Mutating a nanobody against a Microbacteriaceae 5'-nucleotidase

The starting design was a 124-residue nanobody, modelled against a largely helical patch of a 5'-nucleotidase from Microbacteriaceae. All structures and binding effects described here were predicted, and none was measured.

Target sequence: MTRILVDLDDTIADWSSRYDSALNRTQGAENIPRSHQHESFDLTTGRTPAEKKIIHAIMAEHSFYAELQPITGAIRALQEMVMDGHEVFLVTSPWVSNPTCASDKLRWVEDHLGTEWSRRTIITSDKTMIRGDVLFDDKGEITGIATPTWTQILVSQPHNRHTEGLVRLRGWFNWREAVMEALK

Starting nanobody: QVQLQQSGGGLVQAGGSLRLSCAASGRTSGILSFGWFRQAPGKEREFVGGIFVLYSLTTYADSVRGRFTISRDDAKATVYLQMNSLKPEDTAVYYCATRDRSTYSPTGEPGYIWGQGTQVTVSS

Folding the sequences together gives this model.
């Protein structure tokens, strides 16, 4: 039995596609990089004040986090983790400037996975305090006040393509191999 | 060694309900999960749902979510599949399964111990 921690945004919920779609519908967003062009986790580096307002307005949209589509293969991977006898928790960090972010994330979990999964969702700004064996997360550097018990598996996204030193998940159909490698 | 004995099933009209049971016997103390699968004639076996037994975390295939519910008797090594709002498309042989820990593979190929199968027939 392995305790597997799984992030939401750009790990099992397609944040990037929803964000790109919102930019495509927004006047004045023509020069804002789309997710494939991202070089870092921070969205606002090098943006004009007008562009920063657009980015923040999109991220602050009511229900933004509830409307994300599942990433291909992610729900099946979670089902396989349960069937393999792993202890699975969802662990996510809300963007505090969006007042409905945390509740919308729980709504997303309920809608796609069910109420029992919402009860197993941990909402925290510091994932280093959460005990587990592995963490699936797309963020290239996860910091906090504790020494993590978990080994990160980096979920591949354009913004982290240059991150080194982590086991990398390139698609959810290979999640078992990634876990085996991370726990060596 | 673990054995899985299924019961329940049968013929029911569309819109009806059935409950399937799966009782584990033998070395059951190491069981961490149960699954339900089904196979219709001429089709491949497909996942229906599963449960992590330590705190009853359930998961379901999209085709049955909201209609089927997996539960467990905490005092027994027995799991149930409650099937509601049945459709003719649910007609299949239903199998319960658990992970076969004696055949663990580092490459992640799942081995299962299977129940004997239970026919469910849903008429229109």
């Amino acid at each position: 039995m392995t305790r597997i921690l799984v992030d939401l945004d750009d790990t099992i919920a397609d944040w990037s596609s929803r964000y790109d779609s919102a930019l495509n519908r927004t006047q004045g967003a023509e020069n804002i990089p789309r997710s494939h062009q991202h070089e870092s986790f921070d969205l606002t580096t090098g943006r004009t004040p007008a562009e920063k307002k657009i980015i923040h307005a999109i991220m602050a949209e009511h229900s933004f986090y509830a409307e994300l589509q599942p990433i291909t293969g992610a729900i099946r991977a979670l089902q396989e983790m349960v069937m393999d006898g792993h202890e699975v928790f969802l662990v996510t960090s809300p963007w505090v400037s969006n007042p409905t972010c945390a509740s919308d994330k729980l709504r997303w979990v309920e809608d796609h996975l069910g109420t029992e999964w919402s009860r197993r969702t941990i909402i925290t700004s510091d994932k280093t305090m959460i005990r587990g064996d592995v963490l699936f997360d797309d963020k290239g550097e996860i910091t906090g006040i504790a020494t993590p018990t978990w080994t990160q598996i980096l979920v591949s996204q354009p913004h982290n393509r240059h991150t080194e030193g982590l086991v990398r998940l390139r698609g959810w159909f290979n999640w078992r191999e990634a876990v085996m490698e991370a726990l060596k | 060694q673990v054995q899985l004995q299924q019961s329940g099933g049968g013929l029911v009209q569309a819109g009806g309900s059935l409950r399937l049971s799966c009782a584990a016997s033998g070395r059951t103390s190491g069981i961490l999960s149960f699954g339900w699968f089904r196979q219709a004639p001429g089709k491949e076996r497909e996942f229906v749902g599963g449960i992590f037994v330590l705190y009853s975390l359930t998961t379901y295939a999209d085709s049955v979510r909201g209609r089927f519910t997996i539960s467990r008797d905490d005092a027994k090594a027995t799991v149930y599949l409650q099937m509601n709002s049945l459709k003719p498309e649910d007609t299949a042989v239903y199998y319960c399964a658990t992970r076969d820990r004696s055949t663990y593979s580092p490459t992640g190929e799942p081995g299962y111990i299977w129940g004997q199968g239970t026919q469910v027939t849903v008429s229109s």

Residues are numbered sequentially along each chain, without an antibody numbering scheme. The binder's S33 (CDR1), F47 (framework) and Y112 (CDR3) gathered around target M83, while binder R99 paired with the neighbouring target D84. CDR2 stretched across the target's Q79 and V82, its G85 to E87 segment, and a helix bearing E116, W117 and R120. Each design was made from, and compared with, the best one so far, called the parent sequence.

1. The first mutation was T to L at position 59, in CDR2, where the threonine rested against target Q79 and V82. The modelled interaction got much weaker, and the parent sequence was kept. Leucine reached target L78, Q79, L113 and W117, but binder Y60 lost its backbone hydrogen bond to target Q79. In this setting, fitting the larger side chain may have displaced the adjacent backbone.

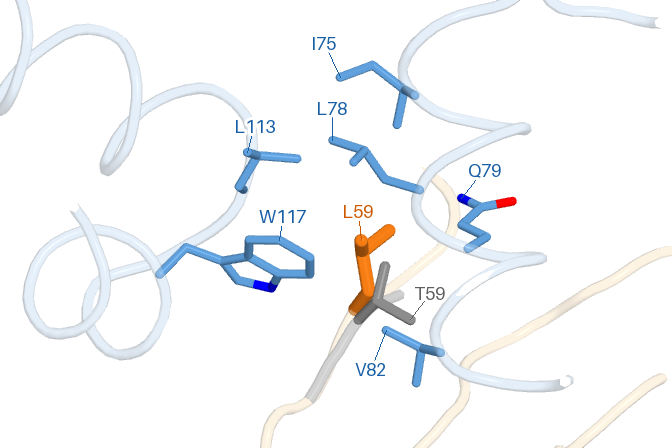
T to L at position 59 beside target L78, Q79, V82 and W117, with the old side chain gray, the new one orange and target residues blue. Only one of the repeated predictions is pictured each time, with dashes for its possible hydrogen bonds; the text follows the consensus of the predictions, so the two can differ.

2. This design combined F to L at position 34, Y to V at position 55 and R to K at position 99. F34 grazed target M83, Y55 lay against target E87 and R120, and R99 formed the salt bridge to target D84. It was a far poorer predicted binder and was dropped. No reliable bound structure emerged. Valine's shorter reach may have mattered, but the three effects could not be separated.

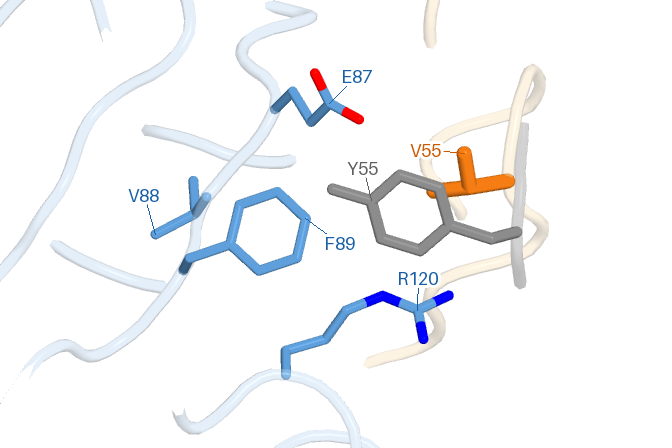
Y to V at position 55, with target E87, V88, F89 and R120.

3. Next came L to V at position 54, T to Y at position 58 and P to W at position 110. L54 touched target M1, T58 made a backbone hydrogen bond to target W117, and P110 brushed target R176. The combination was predicted to weaken binding and was not kept. Y58 leaned on target E116, but neither V54 nor W110 found a lasting partner. The losses apparently outweighed the gains, which included binder F37 meeting target M83.

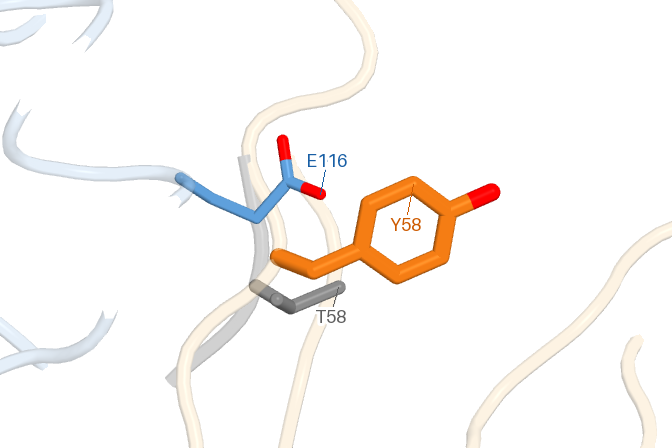
T to Y at position 58, with target E116.

4. The mutations were L to R at position 54, L to I at position 57 and R to Y at position 99. In the parent sequence, L54 met target M1, L57 lay along target E116, W117 and R120, and R99 paired with target D84. Predicted binding weakened sharply, so the parent sequence stood. The nanobody could not be placed with confidence, leaving no contacts to explain why.

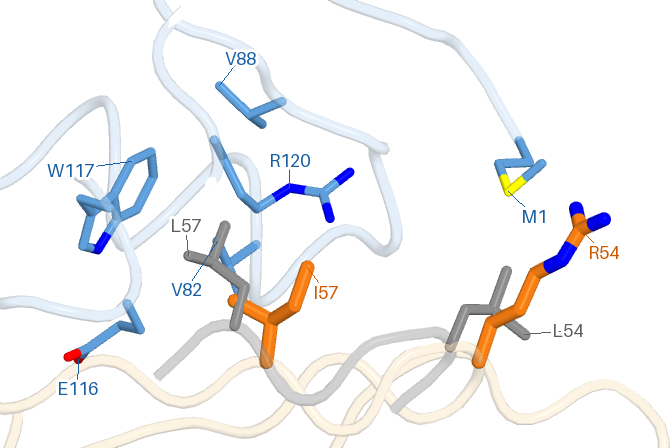
L to I at position 57 and L to R at position 54, with target M1, E116, W117 and R120.

5. A single mutation, R to S at position 99, replaced the CDR3 partner of target D84. The modelled interaction got stronger, and this design became the parent sequence. Serine stayed against target D84 and hydrogen-bonded to the backbone of target M83. Binder S33 gained a hydrogen bond to the backbone of target V82, binder T107 paired backbones with target E177, and binder E109 met target R176. The smaller residue may have let the loops settle enough to repay the lost salt bridge.

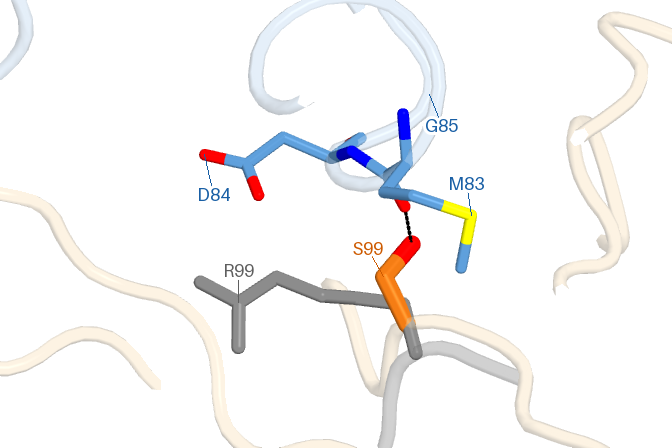
R to S at position 99, with target M83, D84 and G85.

6. Three CDR2 mutations followed: F to I at position 52, T to Y at position 58 and T to N at position 59. F52 covered target G85 to E87, T58 skimmed target E116 and W117, and T59 touched target Q79 and V82 while hydrogen-bonding to W117. This much poorer predicted binder was discarded. It had no dependable placement, perhaps because too much of the CDR2 surface changed shape at once.

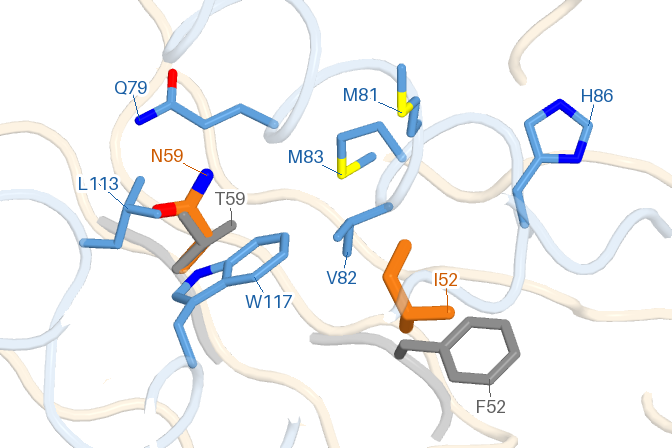
F to I at position 52 and T to N at position 59, overlaid on the earlier pose with target Q79, V82, H86 and W117.

7. The mutation S to I at position 99 removed the serine that touched target D84 and bonded to the backbone of target M83. Predicted binding was essentially unchanged, and serine was retained. Isoleucine still touched target D84 but lacked the hydrogen bond. Binder Y104 gained contacts with target M1 and T2, while binder L32 left target M1 and G85, so gains and losses plausibly cancelled.

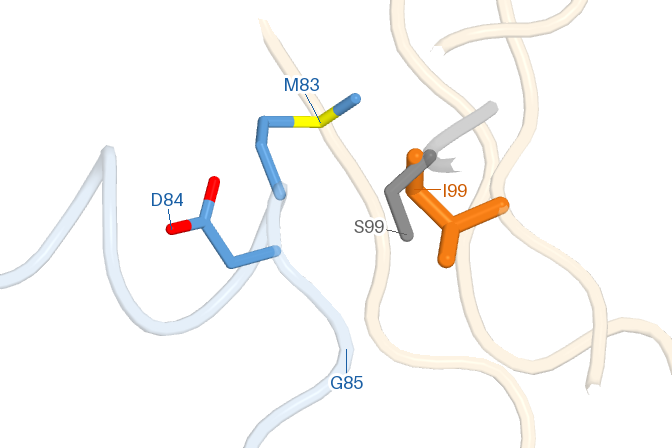
S to I at position 99, with target M83, D84 and G85.

8. This design carried G to P at position 50, S to Y at position 99 and Y to D at position 112. G50 lightly touched target V82 and M83, while S99 and Y112 both engaged target M83 and D84. The modelled interaction got far weaker, and the parent sequence stayed. With no trustworthy structure, the causes remained guesses: proline may have strained the backbone, or aspartate may have repelled target D84.

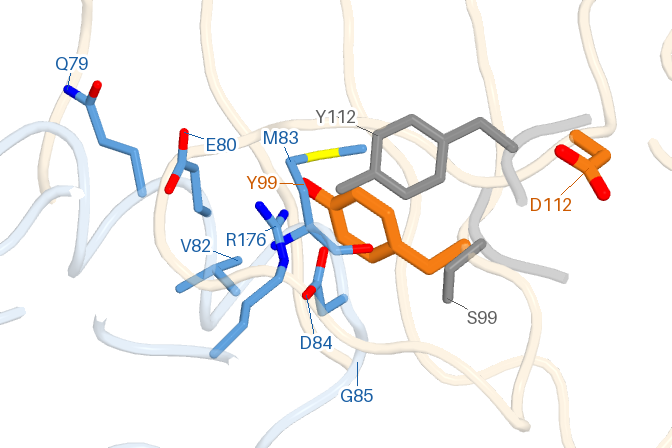
S to Y at position 99 and Y to D at position 112, overlaid on the earlier pose with target E80, M83 and D84.

9. Here the mutations were L to K at position 54, T to L at position 59 and T to S at position 107. L54 had no stable partner by then, T59 touched target Q79, V82 and W117, and T107 paired backbones with target E177. The set was predicted to strengthen binding, and all three were carried forward. K54 formed a salt bridge with target E87, L59 rested on target Q79 and W117, and S107 preserved the backbone bond. As in design 1, binder Y60 lost its bond to target Q79. The new charge pair may have offset that cost, or the altered parent sequence may have suited leucine better.

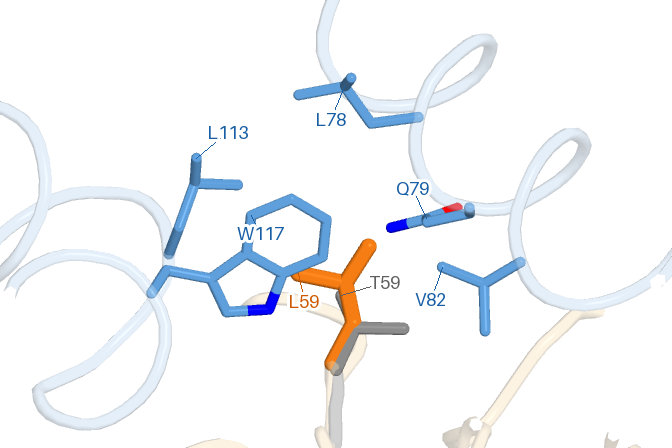
T to L at position 59, with target L78, Q79, V82, L113 and W117.

10. The next design joined F to M at position 34, F to Y at position 52 and L to G at position 57. F34 grazed target M83, F52 covered target M1 and G85 to E87, and L57 lay on target E116 and W117. It was a much poorer predicted binder and was set aside. Y52 hydrogen-bonded to the backbone of target H86, but G57 hardly reached the target, and the binder's K54 salt bridge and S107 backbone bond disappeared. Losing leucine's hydrophobic bulk was a likely contributor.

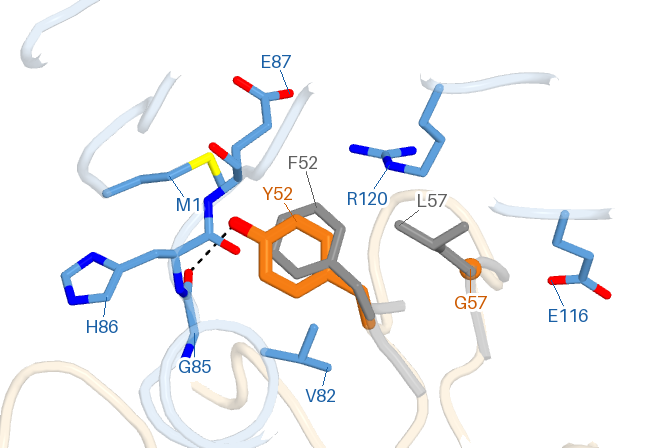
F to Y at position 52 and L to G at position 57, with target H86, E87 and E116.

11. In CDR3, S to D at position 99 came with P to A at position 110 and Y to F at position 112. All three old residues contacted target D84, with Y112 hydrogen-bonding to it and also touching target M83. Predicted binding fell steeply, and none was kept. No convincing complex formed in the model. Placing an acid beside target D84 while removing the tyrosine hydroxyl may have been responsible.

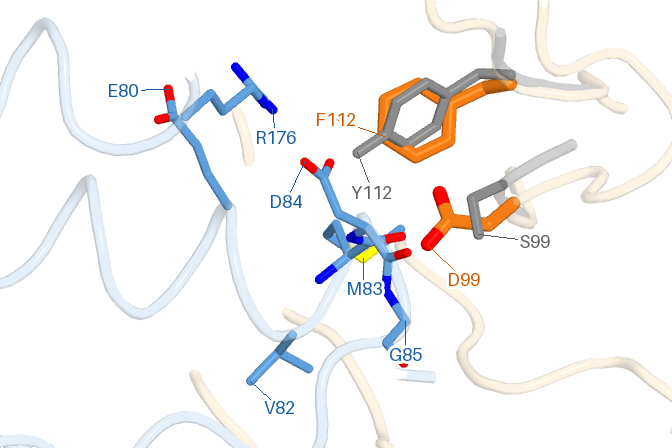
Y to F at position 112 and S to D at position 99, overlaid on the earlier pose with target M83, D84 and R176.

12. This design made G to A at position 50, F to S at position 52 and S to R at position 99. G50 scarcely met target M83, F52 covered target M1 and G85 to E87, and S99 bonded to the backbone of target D84. The modelled interaction got stronger, giving a new parent sequence. A50 pressed against target M83, as binder S33 did once more, while S52 only brushed target V82 and G85. R99 restored the salt bridge to target D84, despite lying near the positive target R176. Since serine had earlier beaten arginine, the best choice at 99 probably depended on its neighbours.

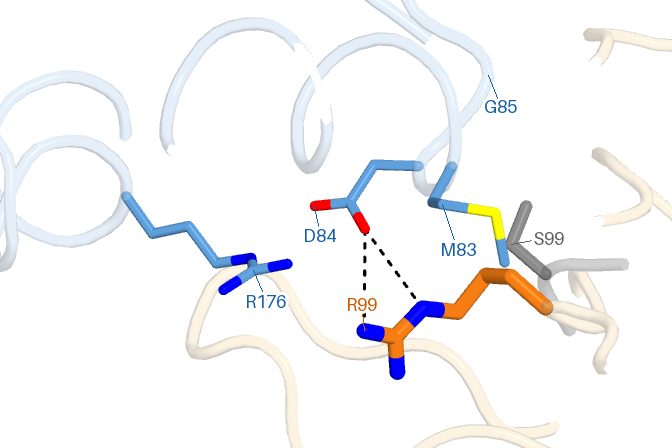
S to R at position 99, with target M83, D84, G85 and R176.

13. The mutations were A to E at position 50, S to V at position 56 and L to E at position 57. A50 touched target M83, S56 skimmed target E116, and L57 nestled among target V82, V88, W117 and R120. They were predicted to weaken binding greatly and were dropped. No reliable placement was found, possibly because two charged glutamates would have had to shed water against largely nonpolar surfaces.

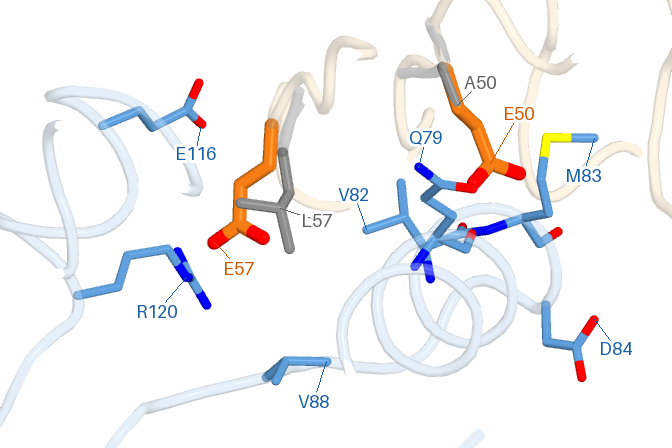
L to E at position 57 and A to E at position 50, overlaid on the earlier pose with target V82, M83, V88 and R120.

14. Next were L to R at position 32, S to E at position 33 and Y to N at position 55. L32 touched target M1 and D84, S33 bonded to the backbone of target M83, and Y55 lay over target H86 and E87. The result was a far poorer predicted binder, so the parent sequence remained. Its position on the target was uncertain, though glutamate may have been too long and too acidic for serine's place near target D84.

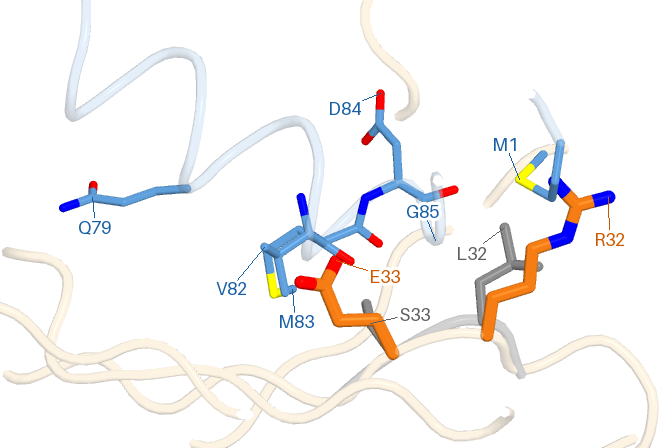
S to E at position 33 and L to R at position 32, overlaid on the earlier pose with target M1, M83 and D84.

15. The mutation P to L at position 106 changed a CDR3 residue resting on target M180. The modelled interaction stayed about the same, and proline was kept. Leucine also rested on target M180, suggesting that either nonpolar side chain could serve. New contacts from binder Y104 to target H86 and binder S107 to target M180 brought no clear benefit.

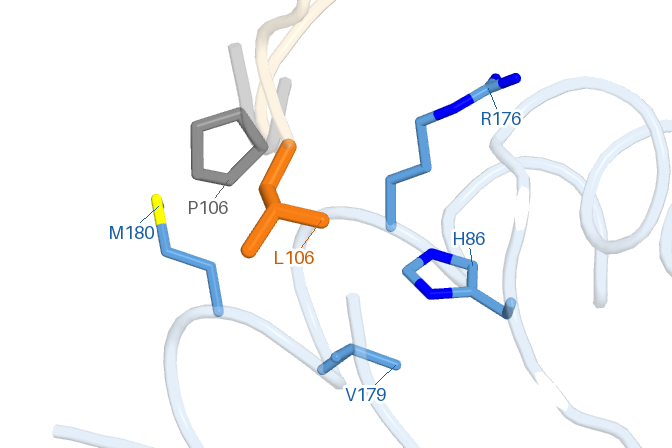
P to L at position 106, with target H86, R176, V179 and M180.

Design 12 was the best overall, a far better predicted binder than the start, with a confidently modelled interface. It carried A50, S52, K54, L59 and S107, and position 99 had returned to arginine.

Final nanobody: QVQLQQSGGGLVQAGGSLRLSCAASGRTSGILSFGWFRQAPGKEREFVGAISVKYSLTLYADSVRGRFTISRDDAKATVYLQMNSLKPEDTAVYYCATRDRSTYSPSGEPGYIWGQGTQVTVSS

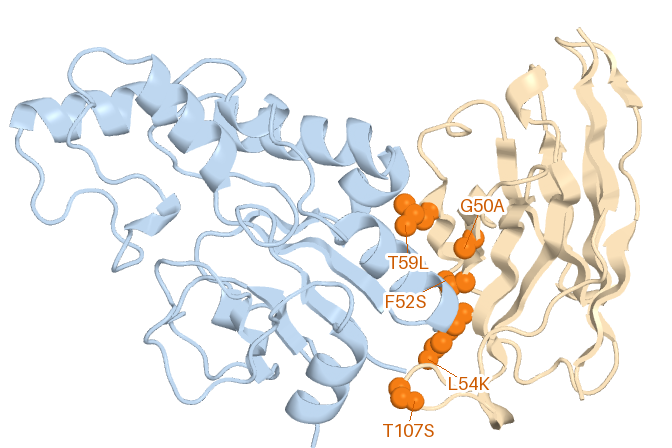
The final complex, with the target pale blue, the binder pale orange and side chains that differ from the start as orange spheres.

The predictions favored a close fit around target M83, supplied by a small hydrogen-bonding S33, a compact A50 and an aromatic Y112 on the binder. They also favored hydrophobic cover for target V82 and W117, finally provided by binder L57 and L59, although L59 was much worse when introduced alone. Binder Y55 laid an aromatic ring over target H86 and E87. Opposite target D84, position 99 accepted serine, isoleucine or arginine depending on context, and position 106 accepted proline or leucine against target M180. The binder's K54 salt bridge was not among the final contacts, so it appeared optional.

The predictions disfavored designs that put acids at binder positions 33, 50, 57, 99 or 112, shrank Y55, or stripped away the L57 side chain. Each of those mutations came with others, so these are patterns to avoid, with no single cause established.